# Nanobody mutations against citrate lyase acyl carrier protein

Target, citrate lyase acyl carrier protein: MKIVKESLAGTFESSDLLVKVAPADGKLTVVINSEVIKQFGHQIKQVVNDTLKELGVQEGTIIVDDKGALDCVIRARVQSAVLRATDGQQIEWEKL

Starting nanobody, numbered sequentially along the chain: QVQLQESGGGLVQPGSSLRLSCAASGFTFRDYAMHWVRQAPGKGPEWVSIIVDRGGLSNYATSVKGRFSISRDNPSKTLYLQMNSLRPEDSAVYYCARTDESIVIPGDGFVELDYRGQGTQVTVSS

Predicted complex (target, then binder):
């Protein structure tokens, strides 16, 4: 998938995260800011990167502002932000 | 050769505002997300803010949300940080930065710097 516009998903609330995505050419940059980063930083980075790999995202800027979300919530918010930035039009085309 | 030059720092009273600037050269500025980081004496670098290459999306450390605003002007290759409601704990050397790799910003704000300028001193003191 290719990120072609800015989007966001999630909230600033505890046990959630906010994911923001923006287009970038030739680079994949992931910036993770988390309240629990010292204990779970490697795990959070792994979940975000695995999710982006599963979606086939090879370029873009992904900004994660985590307030202690579970891995399944992290995955869901990354998926939603990327899909809103890439596939909203493709999904609509496929329906026709 | 990548060059970044920060300016606009100074000595100010609590509650004051400052606007920092960063002049970039030696790379295609508009193709890179840019960061502000700061380092107080005796502490490691603390990430402050990011702005995406096209300027529409930004994020901030919890300690500065609502008080600081990052912006960029791609034609002039200049990055800005508007700092409002300054507090003594904002006193630090401020650096603009470009990174070529993904980063994980720890909850205490520490981050490794790549491609940064010389910094500009901000001192907030009664």
């Amino acid at each position: 998938m290719k990120i072609v516009k800015e989007s966001l998903a999630g909230t600033f609330e505890s046990s959630d995260l906010l994911v923001k995505v923006a287009p970038a050419d030739g680079k994949l940059t992931v910036v993770i800011n988390s309240e629990v980063i010292k204990q779970f930083g490697h795990q959070i980075k792994q979940v975000v990167n695995d999710t982006l790999k599963e979606l086939g995202v090879q370029e873009g800027t992904i900004i994660v502002d985590d307030k202690g979300a579970l891995d399944c919530v992290i995955r869901a918010r990354v998926q939603s932000a990327v899909l809103r930035a890439t596939d909203g039009q493709q999904i609509e085309w496929e329906k026709l | 050769q990548v060059q970044l030059q920060e300016s606009g720092g100074g000595l100010v009273q609590p509650g004051s505002s400052l606007r920092l600037s960063c002049a970039a050269s030696g790379f295609t500025f508009r193709d890179y997300a840019m960061h502000w980081v700061r380092q107080a004496p005796g502490k490691g670098p603390e990430w402050v803010s990011i702005i995406v290459d096209r300027g529409g999306l930004s994020n901030y450390a919890t300690s500065v949300k609502g008080r600081f605003s990052i912006s960029r002007d791609n034609p002039s290759k200049t990055l800005y940080l508007q700092m409002n409601s300054l507090r003594p704990e904002d006193s630090a050397v401020y650096y603009c930065a470009r990174t070529d790799e993904s980063i994980v910003i720890p909850g205490d704000g520490f981050v490794e710097l790549d491609y940064r300028g010389q910094g500009t001193q901000v001192t907030v003191s009664s």

All structures and binding outcomes here were computed by a predictive model, and none was measured experimentally.

## Arg54→Ile and Leu57→Tyr

Arg54→Ile with Leu57→Tyr, both in CDR2, was predicted to be tolerated without benefit, so the starting design stayed. The pose shifted, and Ile54 met target Ala22. Tyr57 exchanged leucine's contacts with target Glu6, Lys20 and Val21 for packing against Val31 and Ile63 and a hydrogen bond to Asn33. Gains and losses may have cancelled.

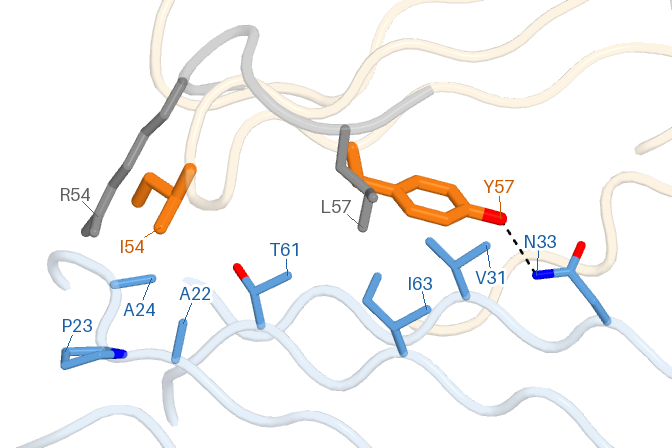
Leu57→Tyr and Arg54→Ile in the new pose near target Ala22, Val31 and Asn33, with old side chains gray, new ones orange and target residues blue. In every panel, a dashed line is a polar contact in that particular model; only those that persist from model to model count as bonds in the text.

## Val52→Leu and Asp108→Tyr

Predicted affinity was lower with Val52→Leu and Asp108→Tyr. Val52 in CDR2 had rested against target Ala22 and Thr61, and Asp108 in CDR3 against target Lys38. The variant could not be placed reliably, so crowding or a lost charge attraction remained conjecture.

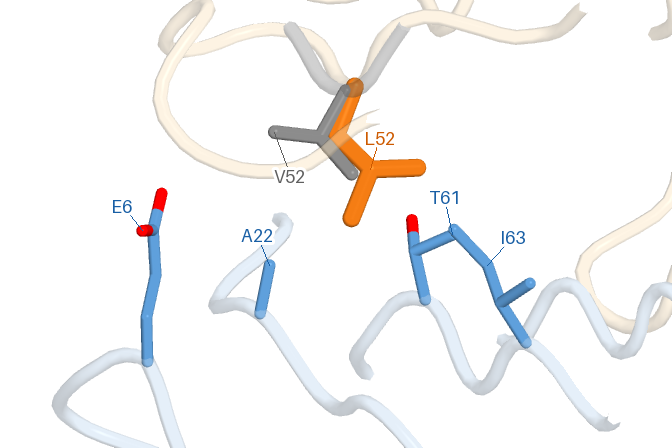
Val52→Leu overlaid on the earlier pose, near target Ala22 and Thr61.

## Gly56→Ala

Gly56→Ala made the nanobody less likely to bind, by the model. This CDR2 glycine had only grazed target Glu6, and the variant's pose was uncertain. The loop may need a backbone conformation that glycine adopts more easily.

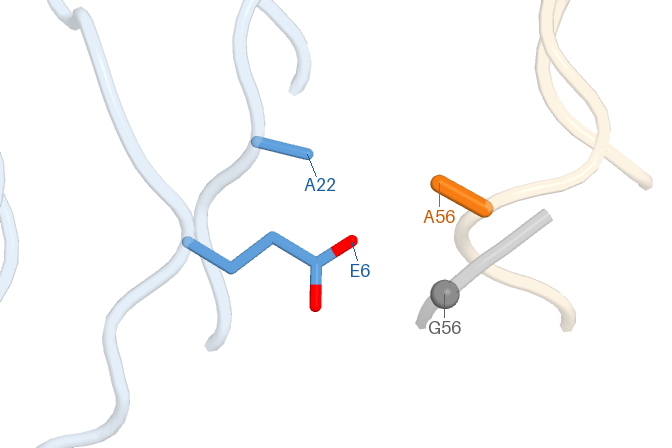
Gly56→Ala near target Glu6 and Ala22.

## Leu57→Glu and Ile105→Gln

Together, Leu57→Glu and Ile105→Gln were predicted to be damaging. Leu57 had contacted target Glu6, Lys20 and Val21, while Ile105 in CDR3 lay against target Val31 and Asn33. No dependable pose emerged. Polar replacements plausibly weakened hydrophobic packing, and Glu57 may have repelled target Glu6.

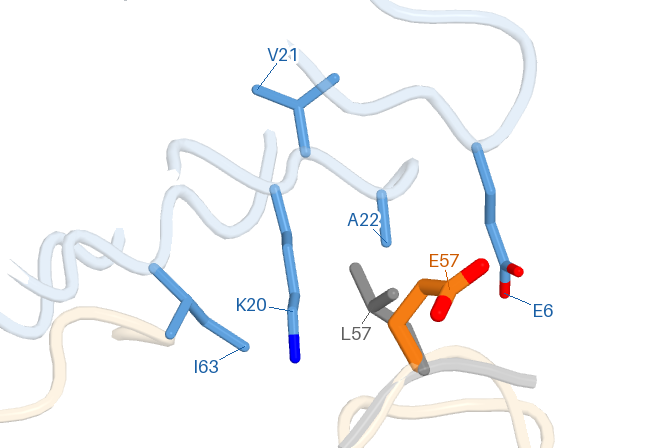
Leu57→Glu on the earlier pose, beside target Glu6, Lys20 and Val21.

## Arg54→Tyr and Ile103→Arg

The predicted effect of Arg54→Tyr with Ile103→Arg was negative. Arg54 had been peripheral, whereas Ile103 in CDR3 had covered target Val31 and formed backbone hydrogen bonds with Val30 and Ile32. A charge may have suited that hydrophobic strand poorly, but the pose was unresolved and neither mutation was tested alone.

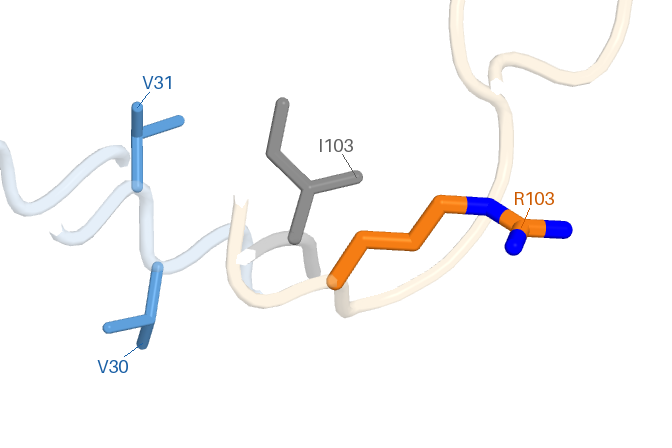
Ile103→Arg on the earlier pose, beside target Val30 and Val31.

## Val52→Ile and Ser102→Thr

Val52→Ile and Ser102→Thr lowered predicted affinity. Val52 had touched target Ala22 and Thr61, and Ser102 had hydrogen-bonded to the backbone of target Val30. Either site may have lacked room for another carbon, although no trustworthy pose was available to show it.

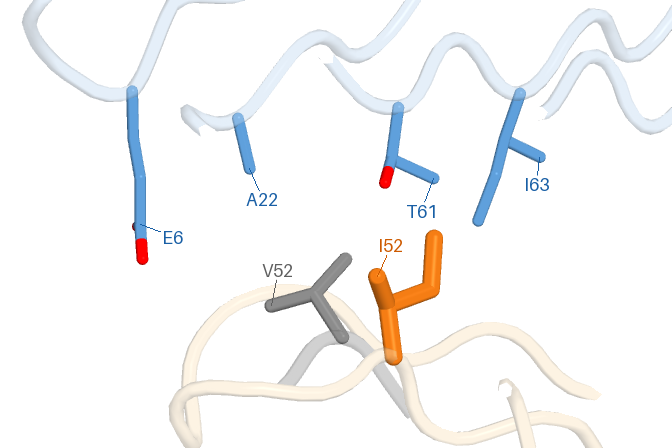
Val52→Ile near target Ala22 and Thr61.

## Ile105→Phe

On its own, Ile105→Phe was predicted to be damaging. Isoleucine had packed against target Val31 and Asn33 while pairing with the Ile32 backbone. The model could not settle the variant's position, perhaps because the ring disturbed that pairing.

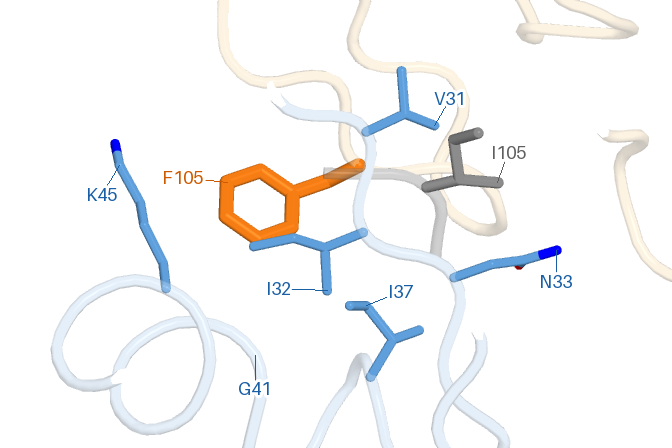
Ile105→Phe near target Val31, Ile32 and Asn33.

## Ile103→Trp

The modelled interface improved with Ile103→Trp, which became the best design so far. Where isoleucine had covered target Val31, tryptophan reached Val30 and Ile32 on the strand and Lys45, Val48 and Asn49 on the helix. Its broad ring probably filled the space between them.

The CDR3 pairing also slid by one residue. Binder Val104 took over the backbone bond to target Val30 and the packing against Val31, while binder Ile105 now met target Ile32, Ile37 and Lys45.

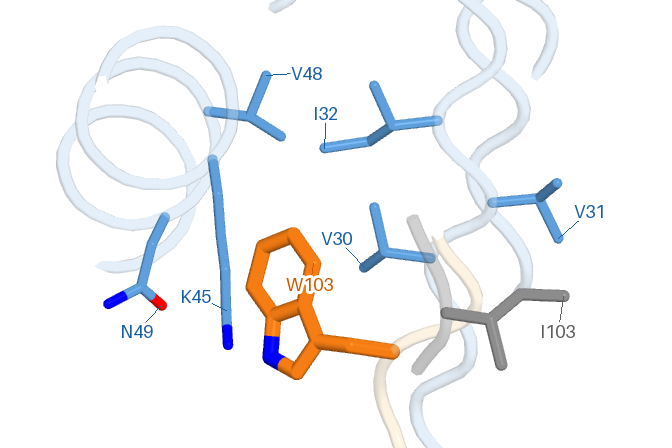
Ile103→Trp among target Val30, Ile32, Lys45, Val48 and Asn49.

## Trp103→Ile and Ile105→Leu

Predicted affinity was far lower when the reversion Trp103→Ile accompanied Ile105→Leu. The ring bridging the target's strand and helix was gone, and no reliable pose remained. That fitted an important role for Trp103, though leucine may have contributed.

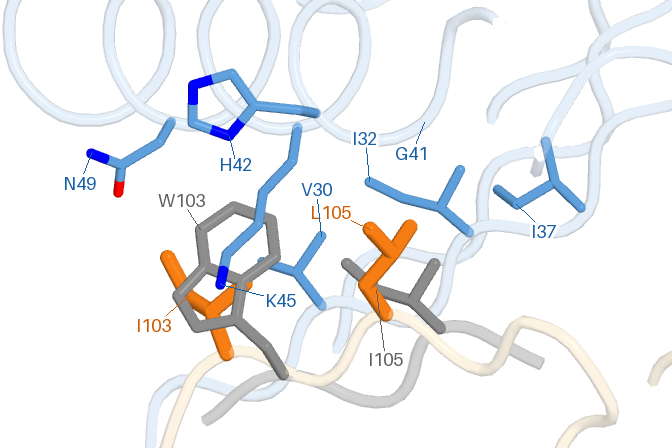
Trp103→Ile and Ile105→Leu near target Ile32, Ile37 and Lys45.

## Arg54→Pro and Gly107→Leu

Arg54→Pro with Gly107→Leu had a neutral predicted effect and was not kept. Pro54 gave up arginine's contact with target Pro23, and Leu107, like glycine, only brushed target Ile37 and Lys38. Neither position appeared to carry much of the interface.

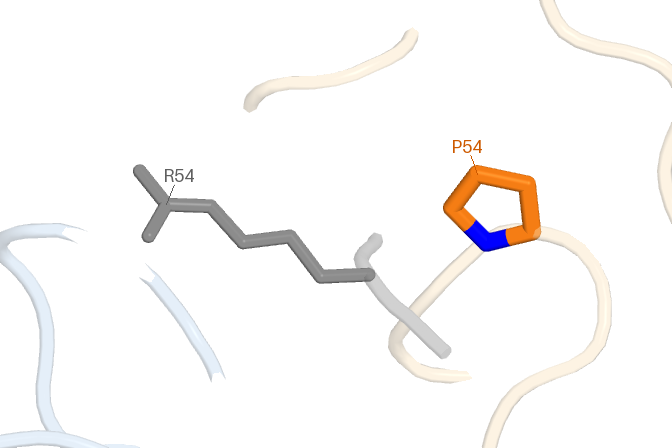
Arg54→Pro, with the old binder overlaid on the new pose.

## Ile105→Leu and Pro106→Val

With Ile105→Leu and Pro106→Val, the nanobody was far more likely to bind, by the model, and both mutations were carried forward. Leu105 lay against target Ile37 and Gly41. Pro106 had scarcely reached the target, but Val106 formed backbone hydrogen bonds with target Ile32 and Ser34 and packed against Asn33.

Proline lacks a backbone amide hydrogen, so replacing it plausibly extended the strand pairing, although the two mutations' shares were not separated. Elsewhere, binder Trp47 moved from target Val31 to Asn33, and binder Asn59 gained a hydrogen bond to target Lys20.

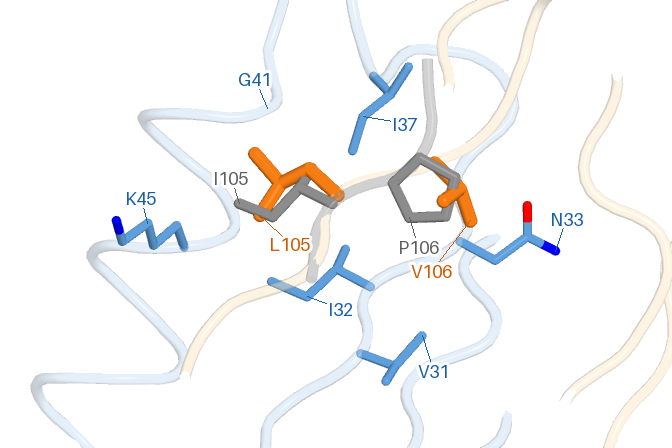
Ile105→Leu and Pro106→Val beside target Ile32, Asn33, Ile37 and Gly41.

## Asp108→Pro

Asp108→Pro left predicted affinity about the same and was not adopted. Proline preserved the contact with target Glu35 but lost a backbone hydrogen bond to Lys38, suggesting that this bond was dispensable.

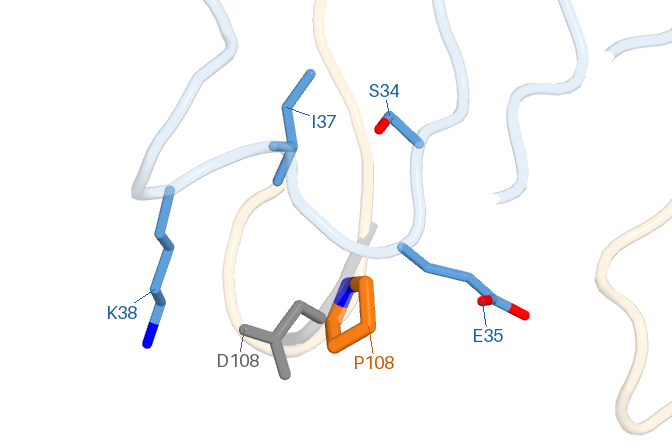
Asp108→Pro near target Glu35 and Lys38.

## Ser102→Glu and Phe110→Tyr

The CDR3 pair Ser102→Glu and Phe110→Tyr was predicted to be advantageous and joined the best design so far. Glu102 packed against target Leu28, replacing serine's hydrogen bond there, and kept its backbone pairing with Val30. Tyr110 covered target Ile37 and Lys38 as phenylalanine had. These modest differences did not reveal which mutation helped.

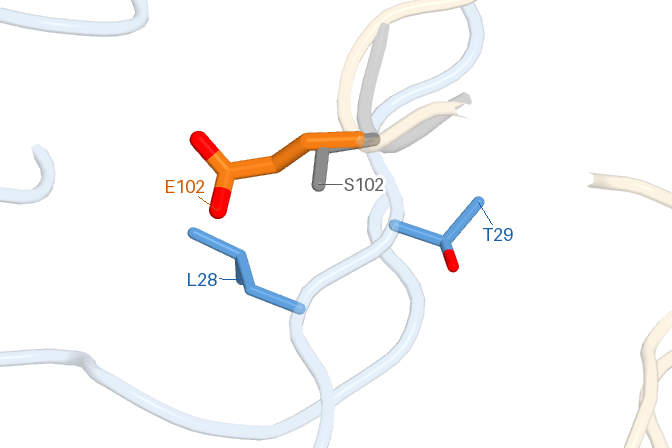
Ser102→Glu beside target Leu28 and Thr29.

## Asp31→Ser and Val104→Trp

The modelled interface deteriorated sharply with Asp31→Ser and Val104→Trp. Ser31 in CDR1 retained the backbone bond to target Lys27, and Trp104 retained valine's contacts with target Val30, Val31 and Ile32, leaving the drop largely unexplained. The bulky ring may have displaced other parts of the binder, since its Arg54 lost a salt bridge to target Asp25.

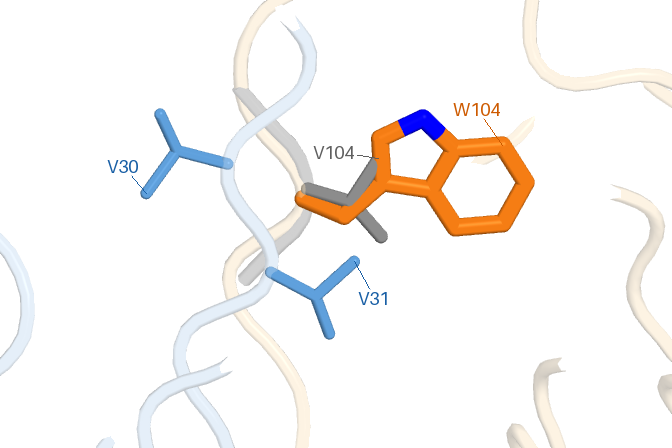
Val104→Trp beside target Val30 and Val31.

## His35→Met and Leu57→Phe

His35→Met with Leu57→Phe had a strongly negative predicted effect. Met35 in CDR1 lost histidine's marginal contact with target Val31. Phe57 still lay on target Lys20, Val21 and Ala22 but exchanged Ile63 for Glu6. Binder Ile50 also lost target Ile63, and binder Asn59 its bond to target Lys20, suggesting that CDR2 sat less snugly.

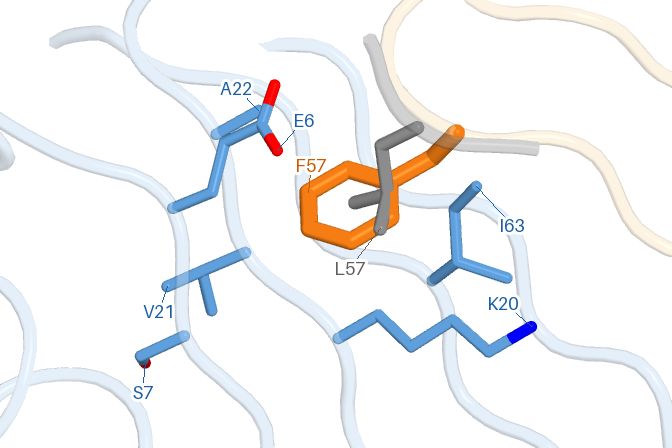
Leu57→Phe near target Glu6, Lys20, Ala22 and Ile63.

## Val52→Leu and Leu57→Trp

By the model, Val52→Leu and Leu57→Trp made binding much less likely. In a shifted pose, Leu52 only skimmed the target, and Trp57 left target Lys20, Val21 and Ala22 to lie on Val31 and Ile63. The larger side chains probably fitted poorly, and a new salt bridge from binder Glu101 to target Lys27 did not compensate.

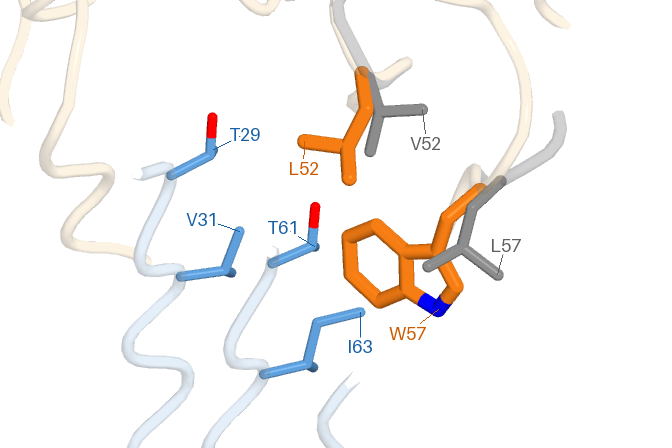
Leu57→Trp and Val52→Leu in the new pose, near target Val31, Thr61 and Ile63.

## Leu105→Ile and Val106→Phe

Leu105→Ile with Val106→Phe was predicted to be severely damaging. Ile105 kept target Ile37 but traded Ile32 and Gly41 for Lys45. Phe106 added packing against target Val31 while losing the backbone bond to Ser34. Binder Tyr110 also left target Ile37 and Lys38, so this end of CDR3 may have loosened.

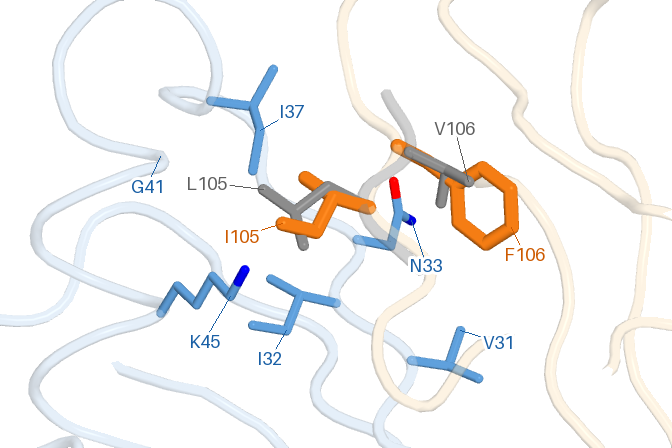
Val106→Phe and Leu105→Ile near target Val31, Asn33, Ile37 and Lys45.

## Asp31→Gln

Predicted affinity was essentially unchanged by Asp31→Gln, which was not retained. The hydrogen bond to target Lys27 persisted. It used the binder's backbone, which probably made the side chain unimportant.

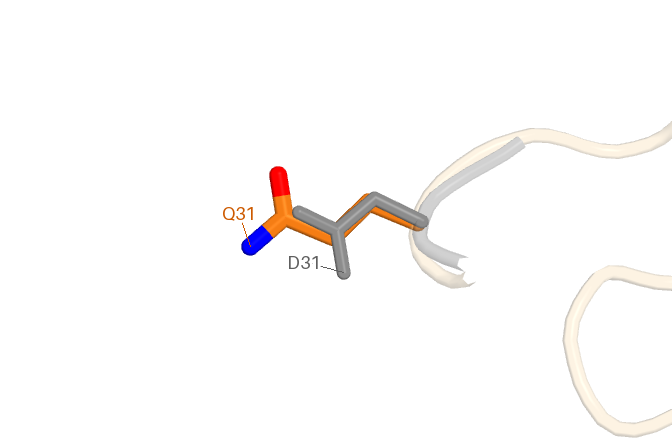
Asp31→Gln, with no target residue near enough to draw.

## Asp53→Lys and Asp108→Asn

Asp53→Lys and Asp108→Asn gave lower predicted affinity. Lys53 in CDR2 gained packing against target Ala24, and Asn108 added a hydrogen bond to the backbone of target Glu35. However, binder Asp31 and Arg54 lost their contacts with target Lys27 and Pro23, respectively. The more positive charge may also have been unfavorable near the target's lysines.

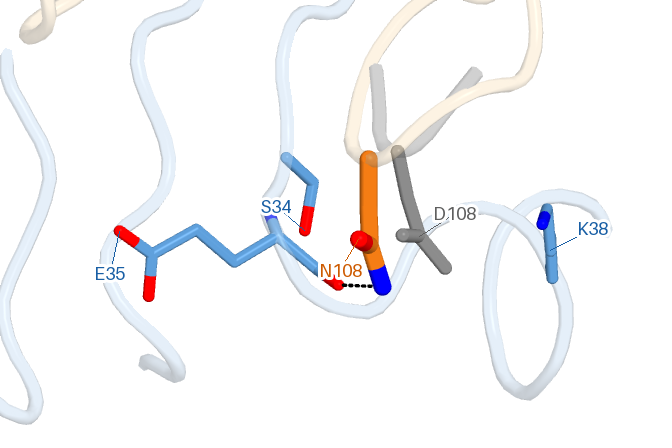
Asp108→Asn beside target Ser34, Glu35 and Lys38.

## The final design

The best design overall carried Ser102→Glu, Ile103→Trp, Ile105→Leu, Pro106→Val and Phe110→Tyr, all in CDR3. Its interface was modelled with confidence, and its predicted affinity was far higher than at the start.

Final sequence: QVQLQESGGGLVQPGSSLRLSCAASGFTFRDYAMHWVRQAPGKGPEWVSIIVDRGGLSNYATSVKGRFSISRDNPSKTLYLQMNSLRPEDSAVYYCARTDEEWVLVGDGYVELDYRGQGTQVTVSS

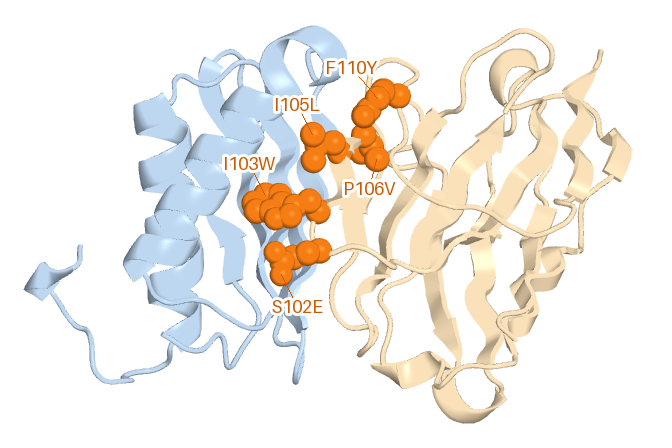
The final complex, with the target pale blue, the binder pale orange and mutated side chains as orange spheres.

## What the predictions favored

The predictions favored a CDR3 running alongside the target's strand, with binder positions 102, 104 and 106 making backbone hydrogen bonds to target Val30, Ile32 and Ser34. Tryptophan suited position 103, between strand and helix, while compact valines suited 104 and 106, with leucine between them. Glu102 and Tyr110 were favored as a pair, at target Leu28 and at Ile37 and Lys38, respectively. In CDR2, the aliphatic Ile50, Val52 and Leu57 covered the target surface around Ala22, Val31 and Ile63.

Binder positions 31, 54, 107 and 108 accepted some substitutions without predicted gain. The predictions argued against alanine at 56 and phenylalanine at 105. On the weaker evidence of paired mutations, they also disfavored enlarging 52, glutamate, phenylalanine or tryptophan at 57, arginine at 103, proline at 106, and aromatic rings at 104 or 106.